# Side-Chain Edits in a Nanobody Against an Adenylyltransferase

Target, glucose-1-phosphate adenylyltransferase from Chloroflexota: MQLTNAADLLALNRHYLTTGGDTPQLAPRTVGQHTHLITPLRIEEGTTIGPGCVIGPRVYIERNCRIGADVLIKDAVILRDTVIEDGKQVVGEVVS

Starting nanobody, numbered sequentially along the chain: QVQLVESGGGLVQAGGSLRLSCAASGFTFRIDAMAWYRQAPGKEREWVAAIIIYVDSIRYADSVKGRFTISRDNAKNTVYLQMNSLKPEDTAVYYCNVIAETSPYRTGQYWGQGTQVTVSA

Modelled complex:
Amino acid sequence: MQLTNAADLLALNRHYLTTGGDTPQLAPRTVGQHTHLITPLRIEEGTTIGPGCVIGPRVYIERNCRIGADVLIKDAVILRDTVIEDGKQVVGEVVS
Amino acid sequence: QVQLVESGGGLVQAGGSLRLSCAASGFTFRIDAMAWYRQAPGKEREWVAAIIIYVDSIRYADSVKGRFTISRDNAKNTVYLQMNSLKPEDTAVYYCNVIAETSPYRTGQYWGQGTQVTVSA
Repeated sequence: MQLTNAADLLALNRHYLTTGGDTPQLAPRTVGQHTHLITPLRIEEGTTIGPGCVIGPRVYIERNCRIGADVLIKDAVILRDTVIEDGKQVVGEVVS
Repeated sequence: QVQLVESGGGLVQAGGSLRLSCAASGFTFRIDAMAWYRQAPGKEREWVAAIIIYVDSIRYADSVKGRFTISRDNAKNTVYLQMNSLKPEDTAVYYCNVIAETSPYRTGQYWGQGTQVTVSA
């Protein structure tokens, strides 16, 4: 598969999450207090998520990411080994 | 197209108060979140406060907790920032930020043009 731009990845993410049903695949290493996880959502192993976040719907977070405190992620793909700083909002995009 | 109109900035002495407002229009589905950011000269833009509407959650940066209050008027799609006990360190351009759905499964992030807040000693 040749996924060479953000629009292709976002379209694939929506398809994968909707055809896989509403079953969350959540393998984060840590999740901080008061964080909301909203399906459909996938979080791969090794990822850490700070407190006070809102993650989802329609979010795919690859392995070994570091998500800070008070982060909002919606309609997005977070590629492996990515750091998202406190208070960031990631919406409708692919981040690496 | 989504449009944001900010107002309420100005010059105030330390210890004073200001109320910022931001009206959102032009979206076709719904607003998911409304927030305020600020940027002081020579610094990166920093988050101040947010309402995450679809989970009914309000968040504040540590530097403004207890002094600033974010609120909204859902009927007018307007977000407010009541700023009390202002300090010279609060001097910045304040930006309205809106997360809105413009179609099914399409969510965007939108920014206002900013309004200047200046707090004199």

Nothing described here has been made or tested in a laboratory: structures, contacts and effects on binding are all computed predictions.

## R59Q

R59, in CDR2, forms a salt bridge with target D70 and hydrogen-bonds to the backbone of target H34 and G52. The edit replaces its positive charge with a neutral amide. Measured against the reference, the best design so far, this mutant is predicted to be harmless, with no real change, so the reference keeps R59. Q59 retains only the bond to the G52 backbone, while binder Y37 now packs on target Q89. Perhaps a polar side chain is enough here without the charge.

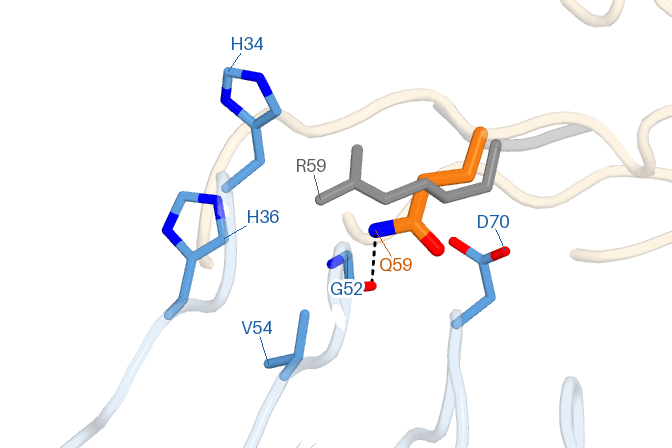
R59Q near target H34, H36, G52, V54 and D70, with the old side chain gray, the new one orange and the target's residues blue. Each close-up shows one of several predicted models, with close polar atoms joined by dashes; some don't hold up in repeat predictions, and the text doesn't count them.

## I99T + G108D

Both edits lie in CDR3. I99 packs on target Q89 and V91; G108 only grazes V91. Together the edits are predicted to be harmless, leaving the mutant level with the reference, which stays unchanged. T99 hydrogen-bonds to Q89 and still packs on V91, D108 remains at the margin, and binder Q109 gains packing on V91. The new polar contact may offset the loss of greasy surface, though the pair can't be separated.

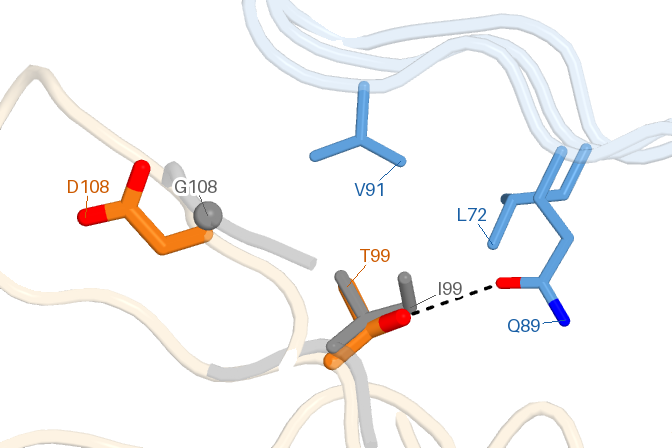
I99T and G108D near target L72, Q89 and V91.

## R59Y

The reference still has R59, with its salt bridge to target D70 and its bonds to the H34 and G52 backbones. This edit puts an aromatic ring in place of the charged chain. It is predicted to be strongly harmful, and the reference stands. The model doesn't settle on a reliable placement for this mutant, so there are no new contacts to interpret. A bulky ring may simply fit poorly at this position.

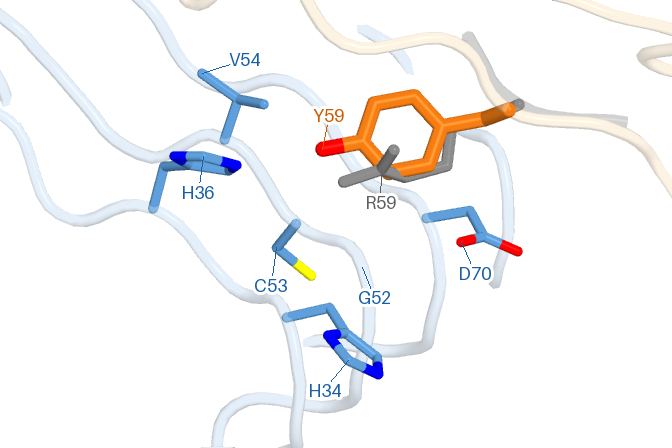
R59Y near target H34, H36, G52, C53, V54 and D70.

## A33W + I52F

A33, in CDR1, lies at the edge of target L72 and Q89. I52, in CDR2, packs on target V54 and L72. Both edits add an aromatic ring. The double mutant is predicted to be strongly harmful, and neither edit is kept. Its binding pose is too uncertain to show what either ring does. Crowding is a plausible cause, but which edit is responsible remains open.

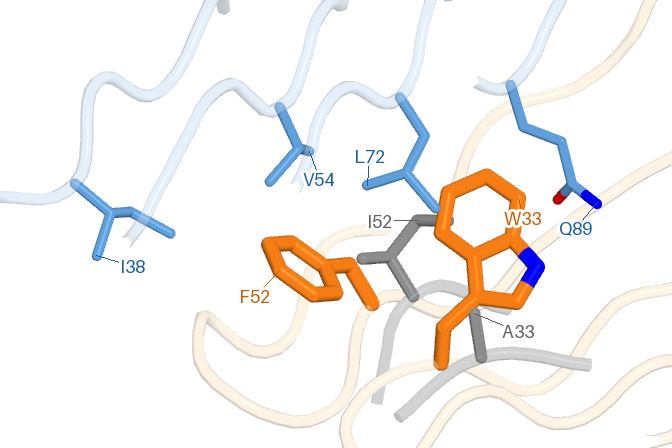
A33W and I52F near target I38, V54, L72 and Q89.

## A35S

A35, in CDR1, has no lasting contact with the target. The edit adds a small hydroxyl group. This mutant is predicted to be helpful, by a plain margin, and S35 is carried forward in the new reference. S35 now hydrogen-bonds to target Q89. The likely reason is that it gains a polar contact at almost no cost in size.

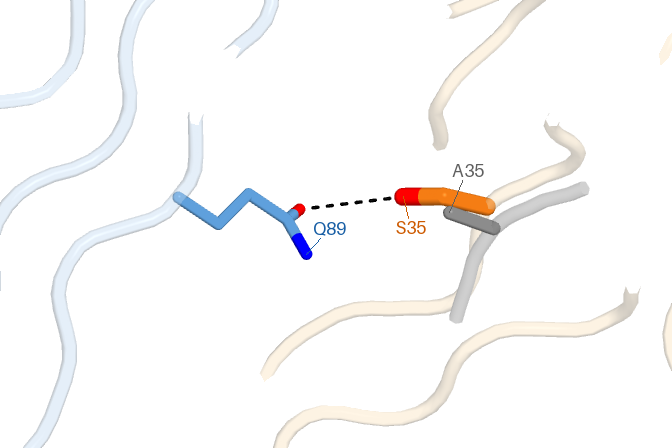
A35S near target Q89.

## I99V

I99 packs on target Q89 and V91, and the edit trims it by one carbon while keeping it hydrophobic. The prediction is again plainly helpful, so V99 joins S35 in the reference. V99 packs on L72 and V91 instead. Elsewhere, binder Q109 gains packing on V91, Y37 loses its hydrogen bond to Q89, and R106 comes near target R14, a like charge. A smaller greasy side chain may suit this spot better, but the other shifts blur the explanation.

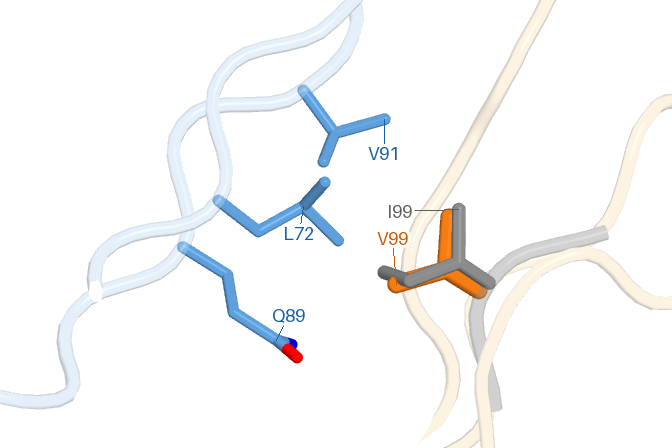
I99V near target L72, Q89 and V91.

## V55L + N97Y

V55, in CDR2, packs on target H36, I38 and V54. N97, in CDR3, hydrogen-bonds to target Q89. One edit lengthens a hydrophobic side chain; the other swaps a compact amide for a large phenol. Together they are predicted to be strongly harmful, and the reference is unchanged. No dependable pose emerges. Added bulk is a reasonable suspect, but the blame can't be divided between the two.

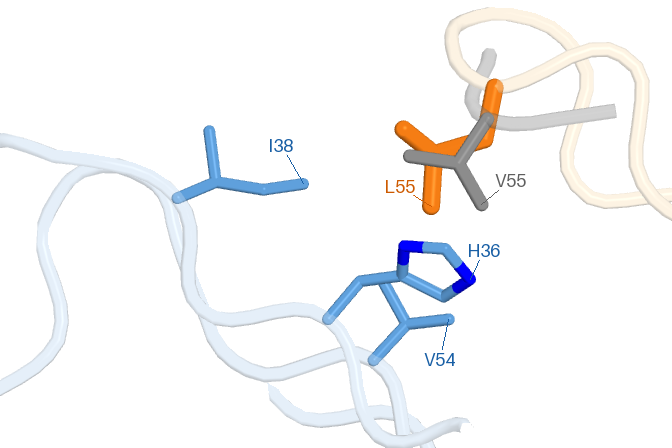
V55L near target H36, I38 and V54.

## R59V

In the current reference, R59 packs on target G52 and keeps its salt bridge with D70. Valine removes both the charge and the hydrogen-bonding ability. This mutant is predicted to be harmful, though less severely than R59Y, and R59 stays. V59 packs on D70 and nothing more. Placing a greasy side chain against an acidic residue, with no polar contact in return, probably explains the loss.

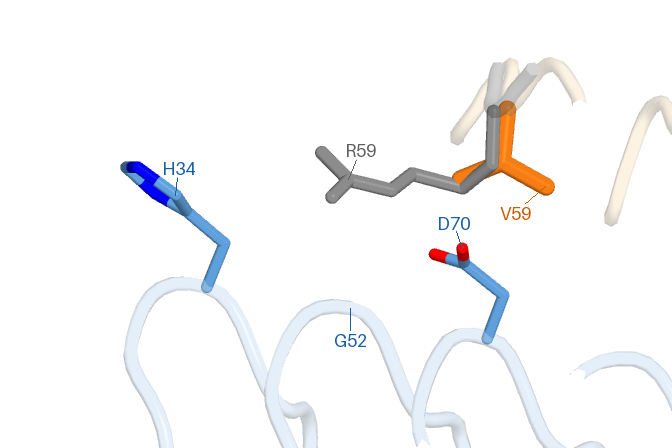
R59V near target H34, G52 and D70.

## T107S + G108A

T107, in CDR3, hydrogen-bonds to target K74 and D75 and packs on D75 and V91. Its neighbor G108 barely reaches V91. The edits remove a methyl group from one position and add one to the other. The pair is predicted to be helpful, again plainly, and both edits enter the reference. S107 keeps both hydrogen bonds and its packing on D75, while A108 stays peripheral. Nearby, Y105 now packs on target T18 and R106 on R14, but Q109 no longer packs on V91. Keeping the hydroxyl probably matters, but the gain belongs to the pair.

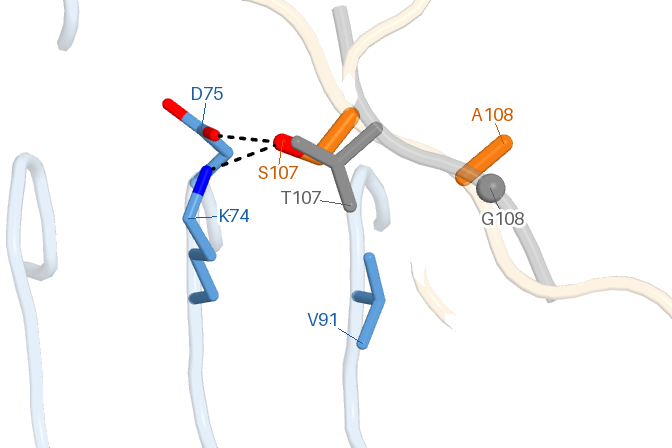
T107S and G108A near target K74, D75 and V91.

## S107R

S107 hydrogen-bonds to target K74 and D75. Arginine in its place is long and positively charged. The edit is predicted to be strongly harmful, and S107 remains. The model can't place this mutant with confidence, so its contacts are unknown. One possible reason is that a second positive charge is unwelcome beside K74, even with acidic D75 close by.

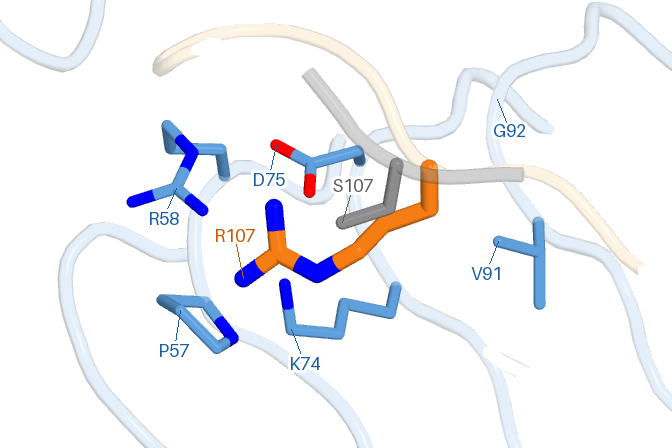
S107R, laid onto the earlier design's pose, near target P57, R58, K74, D75, V91 and G92.

## Y54G

Y54, in CDR2, packs on target I38, V54, P57, L72 and K74, and its side chain hydrogen-bonds to the backbone of G56. Glycine removes the side chain entirely. This mutant is predicted to be strongly harmful, so Y54 stays. G54 has no lasting contact, and V55 also loses its packing on I38 and V54. New contacts from V99 to K74, and from Y105 and S107 to R58, don't make up for it. Losing a large aromatic surface is the likely cause.

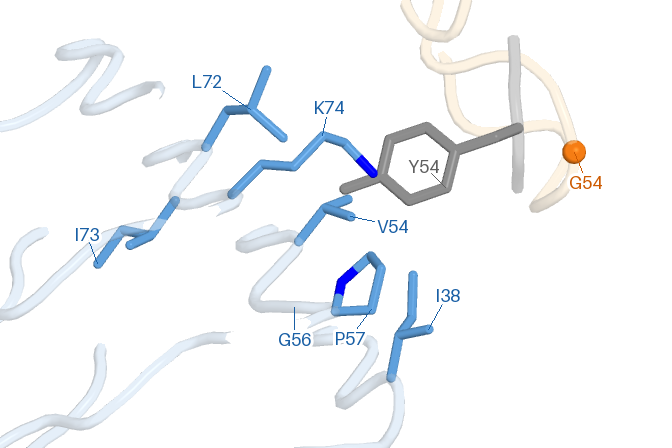
Y54G near target I38, V54, G56, P57, L72, I73 and K74.

## S107I

Here S107, with its hydrogen bonds to target K74 and D75, gives way to a branched, purely hydrophobic side chain. The prediction is strongly harmful, and the reference holds. I107 packs on K74, D75 and V91, touching more residues than serine did, but both hydrogen bonds are gone. V99 also loses L72, and Y105 loses R14 and T18. Greasy contact seems a poor substitute for polar contact beside two charged residues.

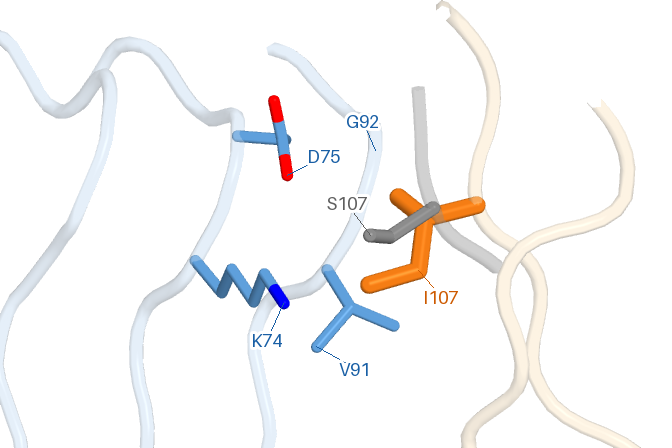
S107I near target K74, D75, V91 and G92.

## A33S + V99I

A33 sits at the fringe of target L72, while V99 packs on L72 and V91. One edit adds a hydroxyl in CDR1; the other restores the starting design's isoleucine in CDR3. Together they are predicted to be strongly harmful, and neither is adopted. I99 packs on L72, Q89 and V91, and S33 stays marginal. However, S35 loses its hydrogen bond to Q89, and Y54 its packing on L72. Those losses may contribute, but the contacts don't show which edit does the damage.

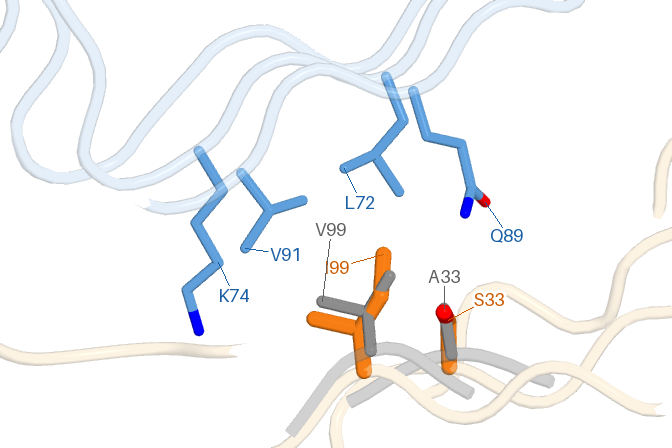
A33S and V99I near target L72, K74, Q89 and V91.

## A108R

A108 only brushes target V91. The edit replaces a tiny side chain with a long, charged one. It is predicted to be harmless, neither gaining nor losing appreciably, and A108 stays in the reference. R108 also just brushes V91, while Q109 regains packing there. The position is probably peripheral enough to tolerate very different side chains.

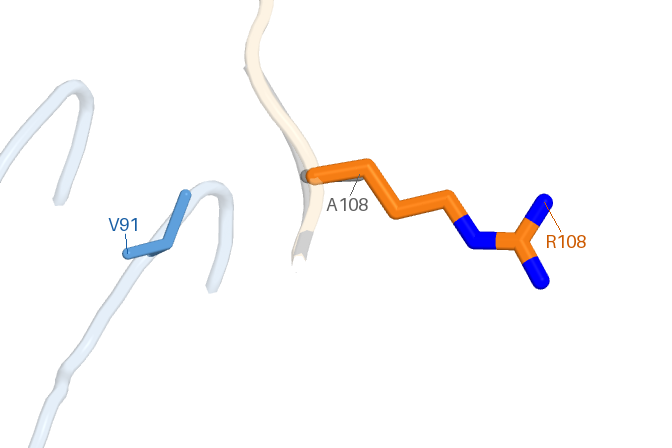
A108R near target V91.

## V99Y

V99 packs on target L72 and V91. Tyrosine brings a much larger aromatic side chain to the same place. The mutant is predicted to be strongly harmful, and V99 is retained. No trustworthy pose results, so the new contacts can't be read. Size is the likeliest objection, since smaller side chains at this position give defined contacts.

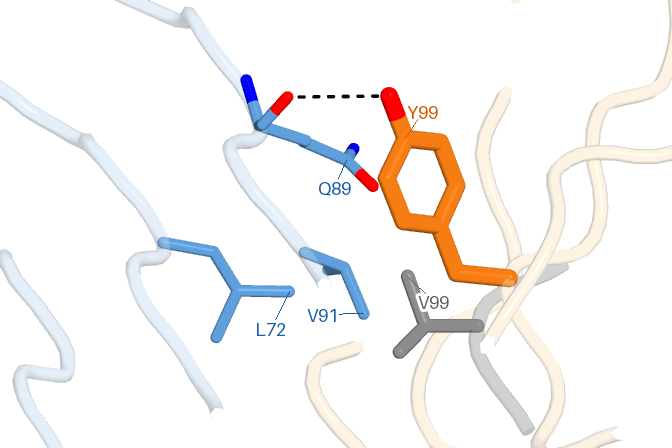
V99Y near target L72, Q89 and V91.

## Q109W

Q109, late in CDR3, hydrogen-bonds to both the side chain and the backbone of target Q89. Tryptophan exchanges that amide for a broad aromatic surface. This is predicted to be strongly harmful, so Q109 stays. W109 packs on Q89, V90, V91 and E93, yet the hydrogen bonds disappear, V99 loses L72 and Y105 loses R14. More packing doesn't appear to repay the lost polar pairing.

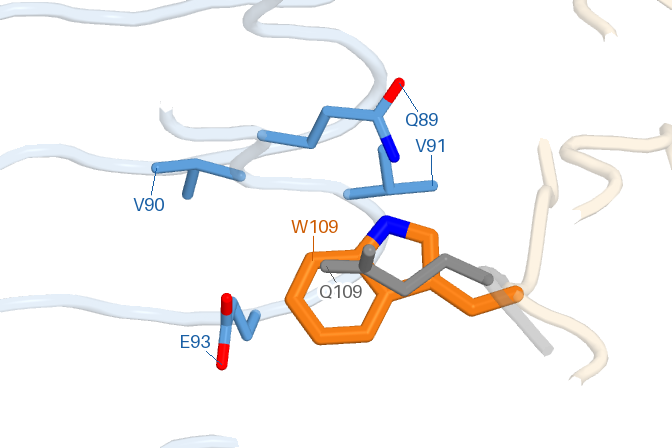
Q109W near target Q89, V90, V91 and E93.

## R106S + Q109N

R106 packs on target R14 despite their like charges, and Q109 holds Q89 by side chain and backbone. The edits shorten both residues. Together they are predicted to be harmful, to a moderate degree, and the reference is kept. S106 merely skims D75. N109 still hydrogen-bonds to the Q89 side chain and packs on V91, but loses the backbone bond; Y105 also loses T18. Reduced reach may be the problem, though either edit could be responsible.

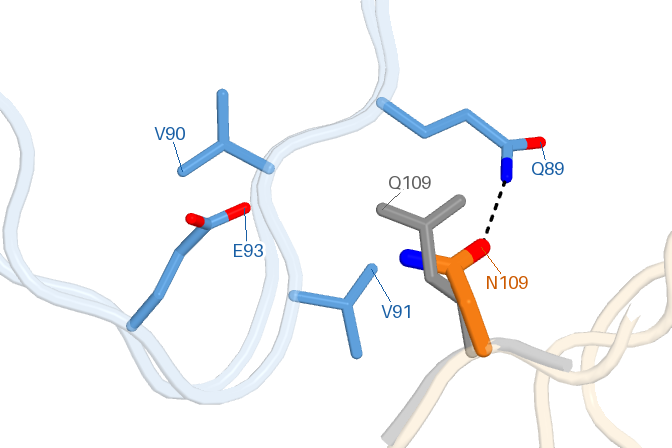
Q109N near target Q89, V90, V91 and E93.

## I52L

I52 packs on target V54 and L72. Leucine has the same number of carbons but branches at a different point. Even so, the edit is predicted to be strongly harmful, and I52 remains. L52 hardly meets V54 or L72. Y54 loses its bond to the G56 backbone and its packing on K74, and V55 loses I38. New hydrogen bonds from Y105 and S107 to R58 and D75 don't compensate. Side-chain shape seems to matter here, not just hydrophobicity.

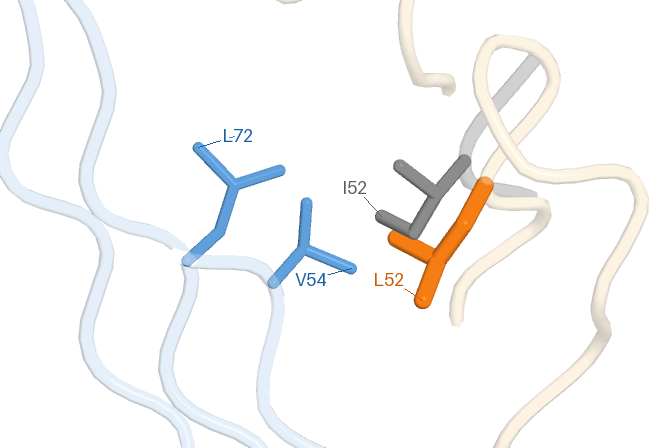
I52L near target V54 and L72.

## The final design

The best design overall is the reference carrying A35S, I99V, T107S and G108A, predicted to be far better than the starting nanobody: QVQLVESGGGLVQAGGSLRLSCAASGFTFRIDAMSWYRQAPGKEREWVAAIIIYVDSIRYADSVKGRFTISRDNAKNTVYLQMNSLKPEDTAVYYCNVVAETSPYRSAQYWGQGTQVTVSA

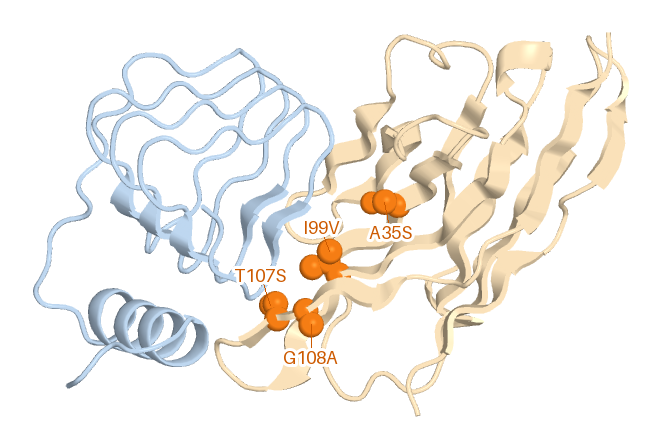
The whole final complex, with the target pale blue, the binder pale orange and the side chains that differ from the start shown as orange spheres.

## What this target wants from a binder

The predictions favor a hydrophobic CDR2 patch facing target I38, V54 and L72. Y54 supplies broad aromatic contact, and I52 is sensitive even to a change in branching. V55 packs there too, but it was changed only alongside N97, so its own tolerance is unknown.

Around target Q89, they favor compact polar groups: a small hydroxyl at 35 and an amide at 109. Position 99 favors a small hydrophobic side chain such as valine. Threonine there was neutral alongside G108D, whereas tyrosine did badly.

Near target K74 and D75, position 107 favors a small hydroxyl-bearing residue over a long charge or a greasy chain. D32 and E101 also form salt bridges with K74, but neither was varied. At 59, facing D70, a polar, non-aromatic chain looks best; arginine and glutamine rank alike, while valine and tyrosine fall behind. Position 108 appears permissive.

What to avoid is bulk in snug places and hydrophobic surface bought at the price of hydrogen bonds. Contact alone is a poor guide: I107 and W109 both touch plenty of the target, yet are predicted to weaken binding.